Target: MYTIGEIAKLTNLSIQTLRYYDKIELLKPAFVDETTNYRYYTEAQIYYIDLIKSLKYIGTSLEDIKYAQSLTTEQLVAFLAQQEKIVEQKLRKMKEVQHTLLKTKKQLEDQLNIPSFTEVYERQEEAERLLVVRAKGLTPAYIPTSYFSSMLQTVEREGSVMNSRYGGIFALQRYDSLEALQYDYLFTPLLTERYIEELNPGMDVMRMKDGRYVCIAFIFNAHTYLQEYERLYNYIQQHALVPLSNVYEFYMPMSYSPHEDTQYIVELKLRVE

Starting binder: SEAEADEKEFEEEMKKFREYLSSSSDDDDDDDDVSKLLKSFLLFIFSNMINFLRSWRRQYGELRRR

This is the structural model for those sequences.
């Protein structure tokens, strides 16, 4: 038998922690002296403390830890196998979080590295997954806000942690007015690589292919929007470039501070040969 | 007016989105710190999208009246 002080030293726990385990019935002493109220523990309970510490480390509930101390050896093997599966699921989730953070950092770096506004530039782009929704007949001024809330709910359900961008997809052509510019799709980047099991009607996952892109970026202004788009359109015609995609329109806030009204960067781009 | 109708739409959708985020995590045992950060961030992103749409509709209305 070990006193509470002896077992605390052997297990690298405080006496206070062992008293707490007794109070919450996680680990009760094997014997309590009625005269002194001293707590005594067995050698076998040292092994249970090691198990308790391991299970707490991986976030096992107190209820499950309490349950584990009543198990036979065979039952304990099955219980630990279940805990292994829980830990594996947590590891997969953390890998997804890491992947999403790396993609978000890349997006912000690309935004900071826009070489100039109101001038066409070329950039090699990596492939990007987009959650899209059909938006035929919609123009920029007539988008119901529910389109964006629906896409964000889908992203939240699928475990994406950051999605600071959204946009639209429209045809590369001459437009006489903003009313003539109609979206085929609205989108938000999909930062997870996981397969999306269920999508609302009209939603899909598209791949923005890697390759050579011709881009223009500008501070959003509805009065100059078509002028900026025409610079992109004319550049493609003048250089006889071969379009391989529609126009992707990205909207990005210039500031992520919640304390100020922000301007928005619009980036228009498409893949070319 | 169209501007008053737009502001009603924005306020209602913001309210609905807040309610969605609250109801999807009403379980106290589902208090993952990552989950809480995600929901706060999604609310911030949605607010920015609404502000951008507000800016679009205001400027587009000015352009049409020219």
């Amino acid at each position: 038998m070990y006193t509470i002080g002896e077992i605390a030293k052997l297990t690298n726990l405080s006496i206070q922690t062992l008293r707490y385990y007794d109070k919450i019935e996680l680990l009760k002493p094997a014997f309590v002296d009625e005269t002194t109220n001293y707590r005594y523990y067995t050698e076998a309970q040292i092994y249970y403390i090691d198990l308790i510490k391991s299970l707490k480390y991986i976030g096992t509930s107190l209820e499950d830890i309490k349950y584990a101390q009543s198990l036979t050896t065979e039952q304990l093997v099955a219980f630990l196998a279940q805990q292994e599966k829980i830990v594996e699921q947590k590891l997969r989730k953390m890998k997804e979080v890491q992947h999403t953070l790396l993609k978000t950092k890349k997006q912000l770096e690309d935004q900071l590295n826009i070489p100039s506004f109101t001038e066409v530039y070329e950039r090699q782009e990596e492939a990007e997954r987009l959650l899209v929704v059909r938006a035929k007949g919609l123009t920029p001024a007539y988008i119901p806000t529910s389109y964006f809330s629906s896409m964000l709910q889908t992203v939240e359900r699928e475990g994406s942690v950051m999605n600071s961008r959204y946009g639209g997809i429209f045809a590369l052509q001459r437009y006489d007015s903003l009313e003539a510019l109609q979206y085929d799709y609205l989108f938000t980047p999909l930062l997870t690589e996981r397969y999306i099991e269920e999508l609302n009607p009209g939603m899909d996952v598209m791949r923005m292919k890697d390759g050579r892109y011709v881009c223009i970026a500008f501070i959003f202004n509805a009065h100059t929007y078509l002028q900026e788009y025409e610079r992109l359109y004319n550049y493609i015609q003048q250089h006889a470039l071969v379009p391989l995609s529609n126009v992707y329109e990205f909207y990005m806030p210039m500031s992520y501070s919640p304390h100020e009204d922000t301007q928005y960067i619009v980036e228009l781009k498409l893949r070319v040969e | 007016s169209e501007a008053e109708a737009d502001e009603k739409e924005f306020e209602e959708e913001m309210k609905k989105f807040r309610e969605y985020l609250s109801s999807s995590s009403d379980d106290d045992d589902d208090d993952d710190d990552v989950s809480k950060l995600l929901k706060s961030f999604l609310l911030f992103i949605f607010s920015n999208m609404i502000n951008f749409l507000r800016s679009w509709r205001r400027q587009y209305g000015e352009l049409r009246r020219r």

The target is an HTH MerR-type domain-containing protein from Bacillales, possibly one domain of it, and the binder is a 66-residue minibinder. Every structure and binding outcome here is a computed prediction, and none is measured in an assay. Residues numbered up to 66 are the binder's, and all higher numbers are the target's.

The binder's first helix lies along the target helix that carries T145, F148, S149 and L152. Its second helix runs from there over the strand residues Y166, Y251 and Y264 to the loops around P140 and F220. Each mutant is built on the baseline, the best design so far, and compared with it.

The first mutant is F46K+L63Q. F46 packs against the target's F148, S149 and L152, and L63 against H223. Should these substitutions be made, predicted recognition of the target deteriorates sharply. No reliable pose emerges. A lysine charge on that mostly nonpolar patch is a likely cause, though L63Q may contribute.

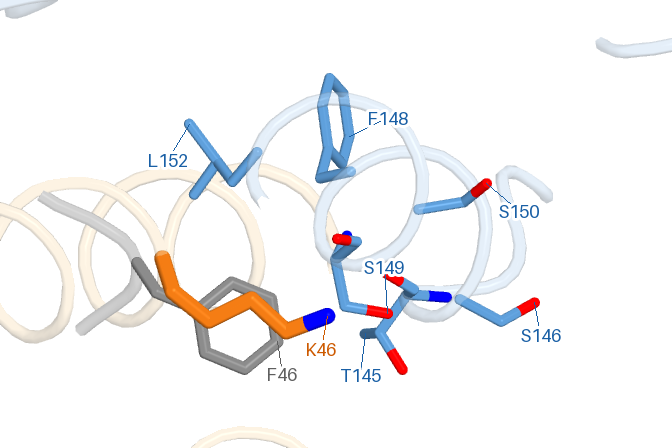
F46K laid onto the baseline pose near F148, S149 and L152, with the old side chain gray, the new one orange and target residues blue. Here and below, any dashes link polar atoms that lie close in one sampled model; a bond that most other predictions lack is treated as absent in the text.

In N48H+L53Q, N48 starts with a backbone hydrogen bond to the target's Y264, and L53 sits against I143, T145 and F148. This variant is a stronger predicted binder and becomes the baseline. H48 keeps the backbone bond, adds another hydrogen bond to Y264, and rests on P253 and Y264. Q53 preserves the leucine's packing while hydrogen bonding to the backbone of P140 and I143. Its amide seems well suited to a loop with available backbone groups, but either substitution could account for the gain.

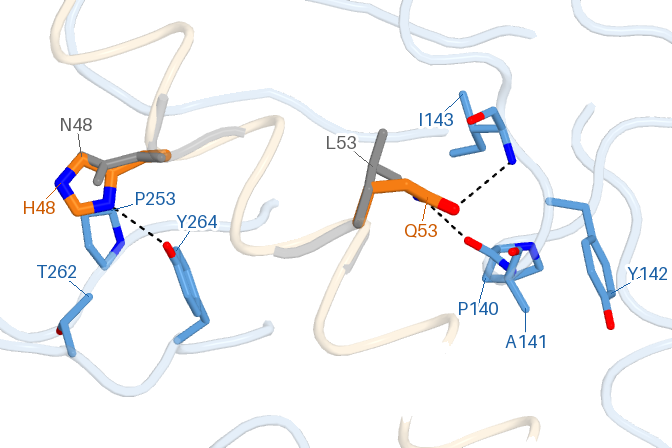
N48H and L53Q with target P140, I143, P253 and Y264.

Next comes F41L+I45M. F41 lies on the target's V161, M162 and N163, and I45 on L152, M162, N163 and S164. The pair renders the binder neither more nor less potent in the prediction, and is set aside. L41 reaches only M162, M45 keeps L152 and N163, and R64 loses a hydrogen bond to Y142. This edge of the site appears to tolerate looser packing.

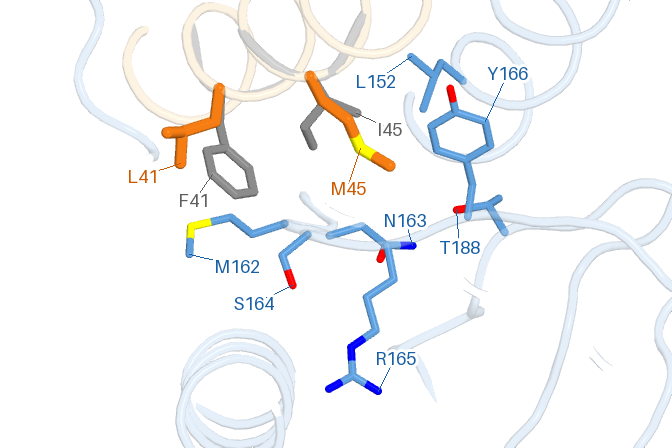
F41L and I45M beside target L152, M162, N163 and S164.

L38K+F46L replaces L38, which touches the target's V161, and F46, on F148, S149 and L152. If we introduce both, we see tighter predicted binding, and this mutant becomes the baseline. L46 holds the same patch as the phenylalanine, so a ring seems unnecessary there, while K38 only grazes E156. Elsewhere, E13 gains contact with S149 and R57 with Y142, and Y20 stops packing against E156. The helices may settle a little differently, but neither substitution can be credited alone.

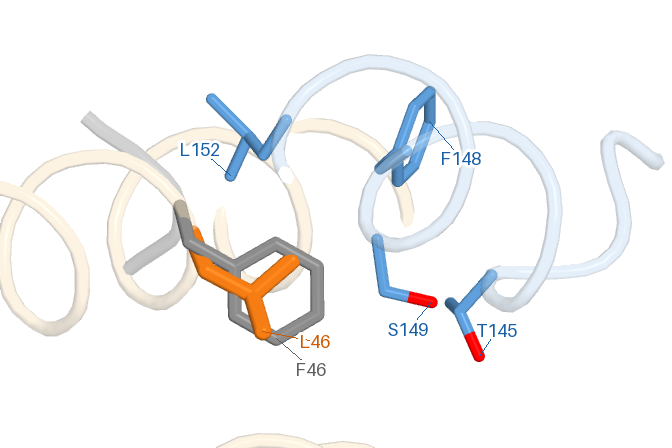
F46L among target T145, F148, S149 and L152.

F41L+R66Q alters marginal contacts: F41 now only brushes the target's M162, and R66 brushes H223. In the modelled complex, the change is affinity-reducing, and it is dropped. L41 has no lasting contact, and Q66 stays marginal. Farther off, F10 leaves T145 and Q53 loses its bond to the I143 backbone. Those losses may matter, but the local contacts do not explain them.

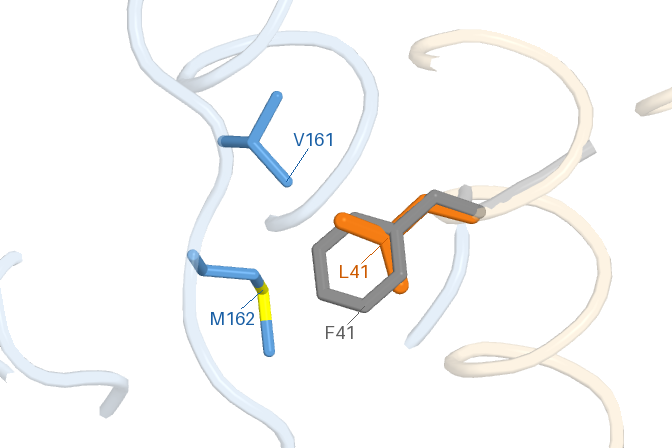
F41L near target V161 and M162.

In F10I+D26S, F10 rests on the target's T145, while D26, in the binder's loop, has no stable partner. Carrying this pair, the binder is predicted to bind worse than the baseline, which stays. I10 hardly reaches T145, and S26 is also unengaged. D30 gains a salt bridge to K93, but the bond from Q53 to I143 disappears again. The shorter isoleucine may brace the first helix less well.

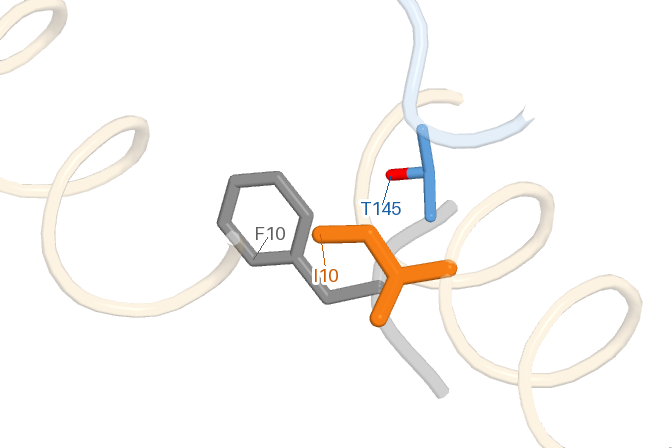
F10I next to target T145.

N51D+S55Q changes N51, in slight contact with the target's Y264, and S55, in slight contact with F220. Should both be made, predicted recognition continues essentially unaltered, so neither is kept. D51 hydrogen bonds to Y264, and Q55 packs on that ring and bonds to the T262 backbone. Such bonds at the rim may do little more than replace bonds to water.

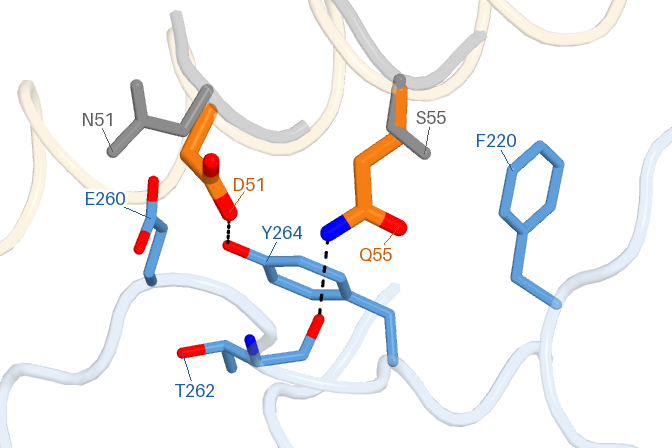
N51D and S55Q with target F220, T262 and Y264.

I45M+N51D combines substitutions seen earlier. I45 contacts the target's L152, M162 and N163, and N51 skims Y264. This variant is no different from the baseline in predicted binding and is not retained. M45 trades M162 for S164, and D51 this time only skims Y264. Y20 packs against E156 and K38 bonds to its backbone, without evident benefit. Methionine again looks like an adequate nonpolar stand-in at 45.

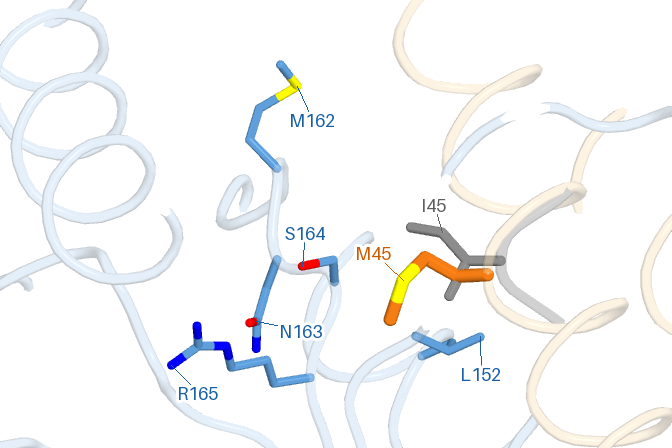
I45M beside target L152, M162, N163 and S164.

In F52L+Q53L, F52 sits among the target's aromatic F220, Y251 and Y264, and Q53 bonds to the backbone of P140 and I143. The pair renders the binder far less potent in the prediction, leaving no dependable pose. Leucine at 53 cannot make those bonds, but the starting design docks with it, so suspicion falls mainly on the missing ring at 52.

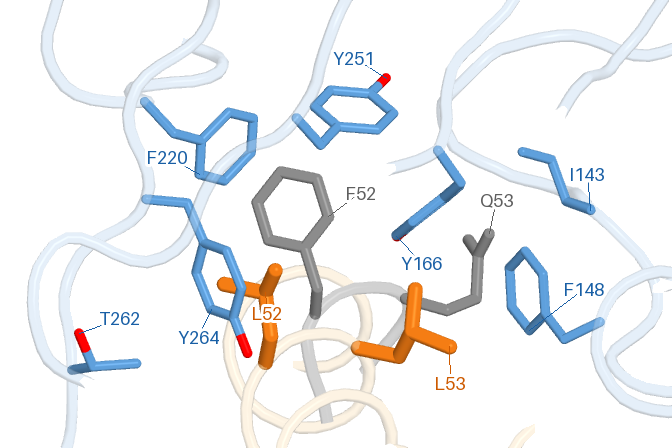
F52L and Q53L laid onto the baseline pose near target I143, F220, Y251 and Y264.

L46I+F52Q alters L46, on the target's F148, S149 and L152, along with F52 in its aromatic pocket. If we introduce them, we see much looser predicted binding. The pose is again uncertain. A polar amide is probably a poor substitute for a ring here, and isoleucine's branching near the backbone could also disturb the fit at 46.

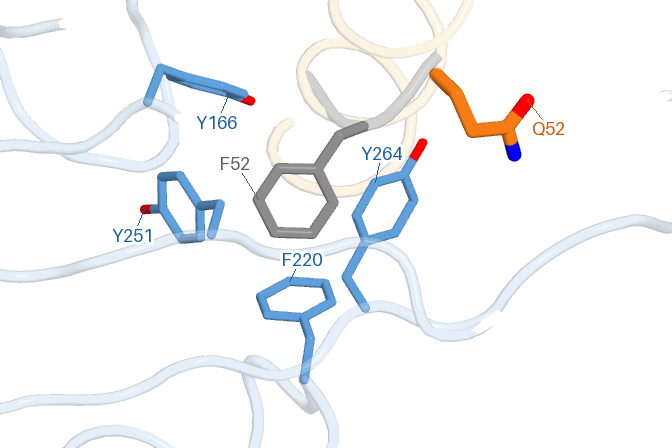
F52Q laid onto the baseline pose among target Y166, F220, Y251 and Y264.

E13T+F52V pairs another replacement for the F52 ring with one for E13, which lies along the target's T145, S146 and S149 and hydrogen bonds to S149. For the complex, this is computed to be a strongly affinity-reducing change. V52 touches Y166, Y251 and Y264 but misses F220, and T13 contacts only T145, with a hydrogen bond. F10 also loses T145, F17 loses S149, and R57 loses Y142. Shortening both side chains plausibly loosens both helices.

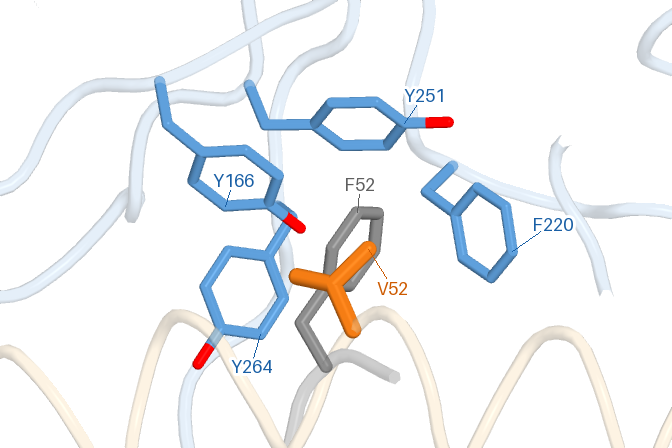
F52V among target Y166, F220, Y251 and Y264.

In F44Q+L63I, F44 makes only glancing contact with the target's Y256, and L63 packs against H223. Carrying these, the binder is expected to bind like the baseline, which remains in place. Q44 rests on P258, I63 touches A222 as well as H223, and I45 picks up S164. Both substituted positions seem peripheral enough to accept a new shape.

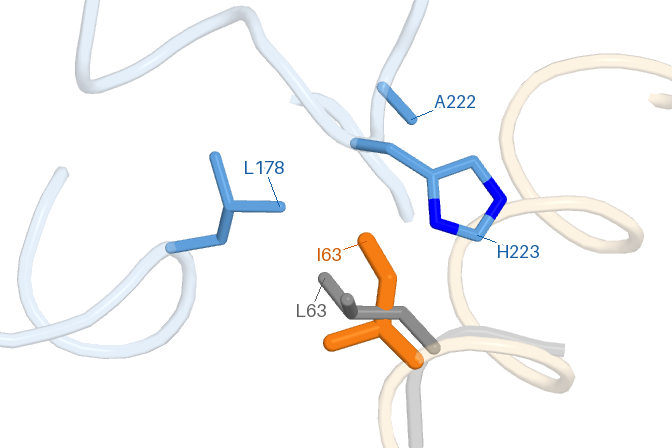
L63I near target L178, A222 and H223.

F52I+R57Y replaces F52, against the target's F220, Y251 and Y264, and R57, which lies on Y142 and bonds to the I143 backbone. Should they be made, predicted recognition deteriorates greatly. No convincing pose is found. Isoleucine lacks the ring's flat face, and tyrosine is unlikely to reproduce arginine's bond, so both may be costly.

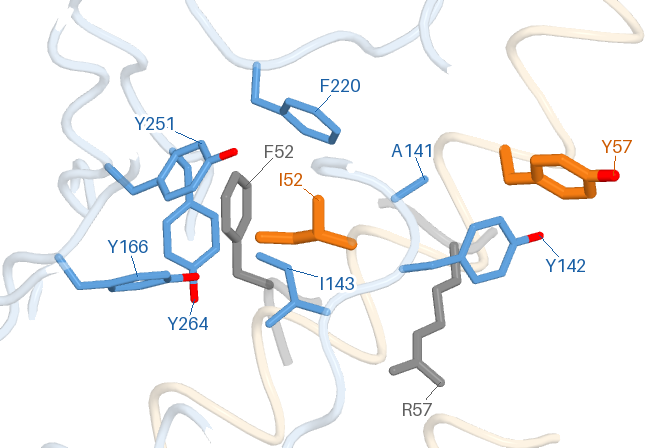
F52I and R57Y laid onto the baseline pose near target Y142, I143, F220 and Y251.

F52A+Q53L again changes the ring in the aromatic pocket and the glutamine bonded to the target's P140 and I143. This variant is a far weaker predicted binder than the baseline and cannot be placed reliably. Alanine presumably leaves the pocket largely empty, on top of the lost hydrogen bonds at 53.

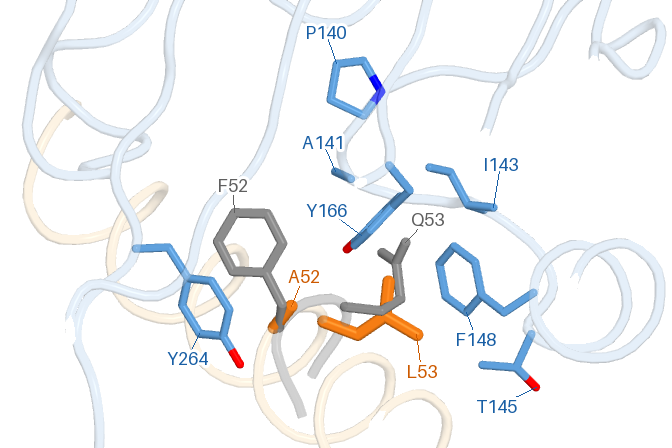
F52A and Q53L laid onto the baseline pose near target P140, I143, Y166 and Y264.

In F52M+E62F, F52 has the same aromatic partners, and E62 just reaches the target's H223. The pair renders the binder less potent in the prediction, though the drop is milder than in the other mutants at 52. M52 keeps F220, Y251 and Y264 and adds Y166, F62 finds no stable partner, and K38 picks up V161. Long, flexible methionine may partly stand in for the ring, but the unengaged F62 could share the cost.

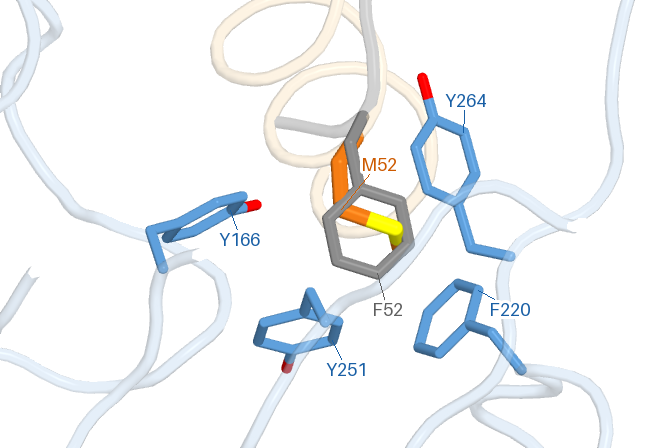
F52M among target Y166, F220, Y251 and Y264.

The best design overall carries L38K+F46L+N48H+L53Q. It has a confidently modelled interface and is predicted to bind far better than the start.

Final binder: SEAEADEKEFEEEMKKFREYLSSSSDDDDDDDDVSKLKKSFLLFILSHMINFQRSWRRQYGELRRR

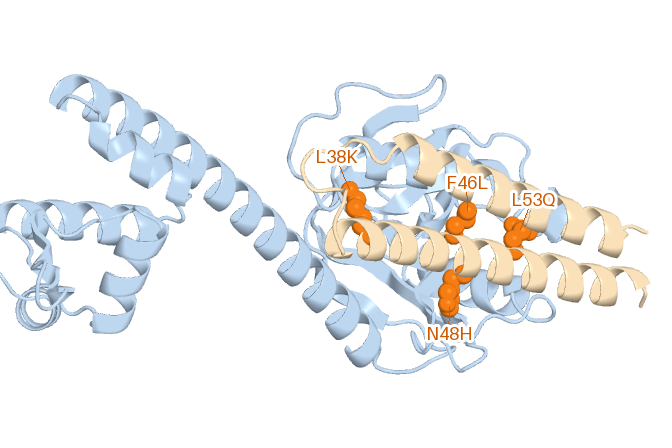
The final complex, with the target pale blue, the binder pale orange and side chains that differ from the start as orange spheres.

For this target, the predictions favor phenylalanine at binder position 52, against F220, Y251 and Y264. Every mutant that replaces it fares worse, although each carries a second substitution. They also favor a nonpolar residue such as leucine at 46, on F148 and L152, and glutamine at 53, bonding to the backbone of P140 and I143, together with histidine at 48 and lysine at 38. F10 and E13 appear worth keeping on the target's T145–S149 stretch, as does R57 at Y142 and I143. M49, W56, Q59 and Y60 also make extensive contact, but are never varied.

Binder positions 44, 45, 51, 55 and 63 tolerate some change, and extra contacts there bring no predicted gain. The predictions argue against a charge at 46, smaller or polar side chains at 52, and changes that cost Q53 its bonds to the target backbone.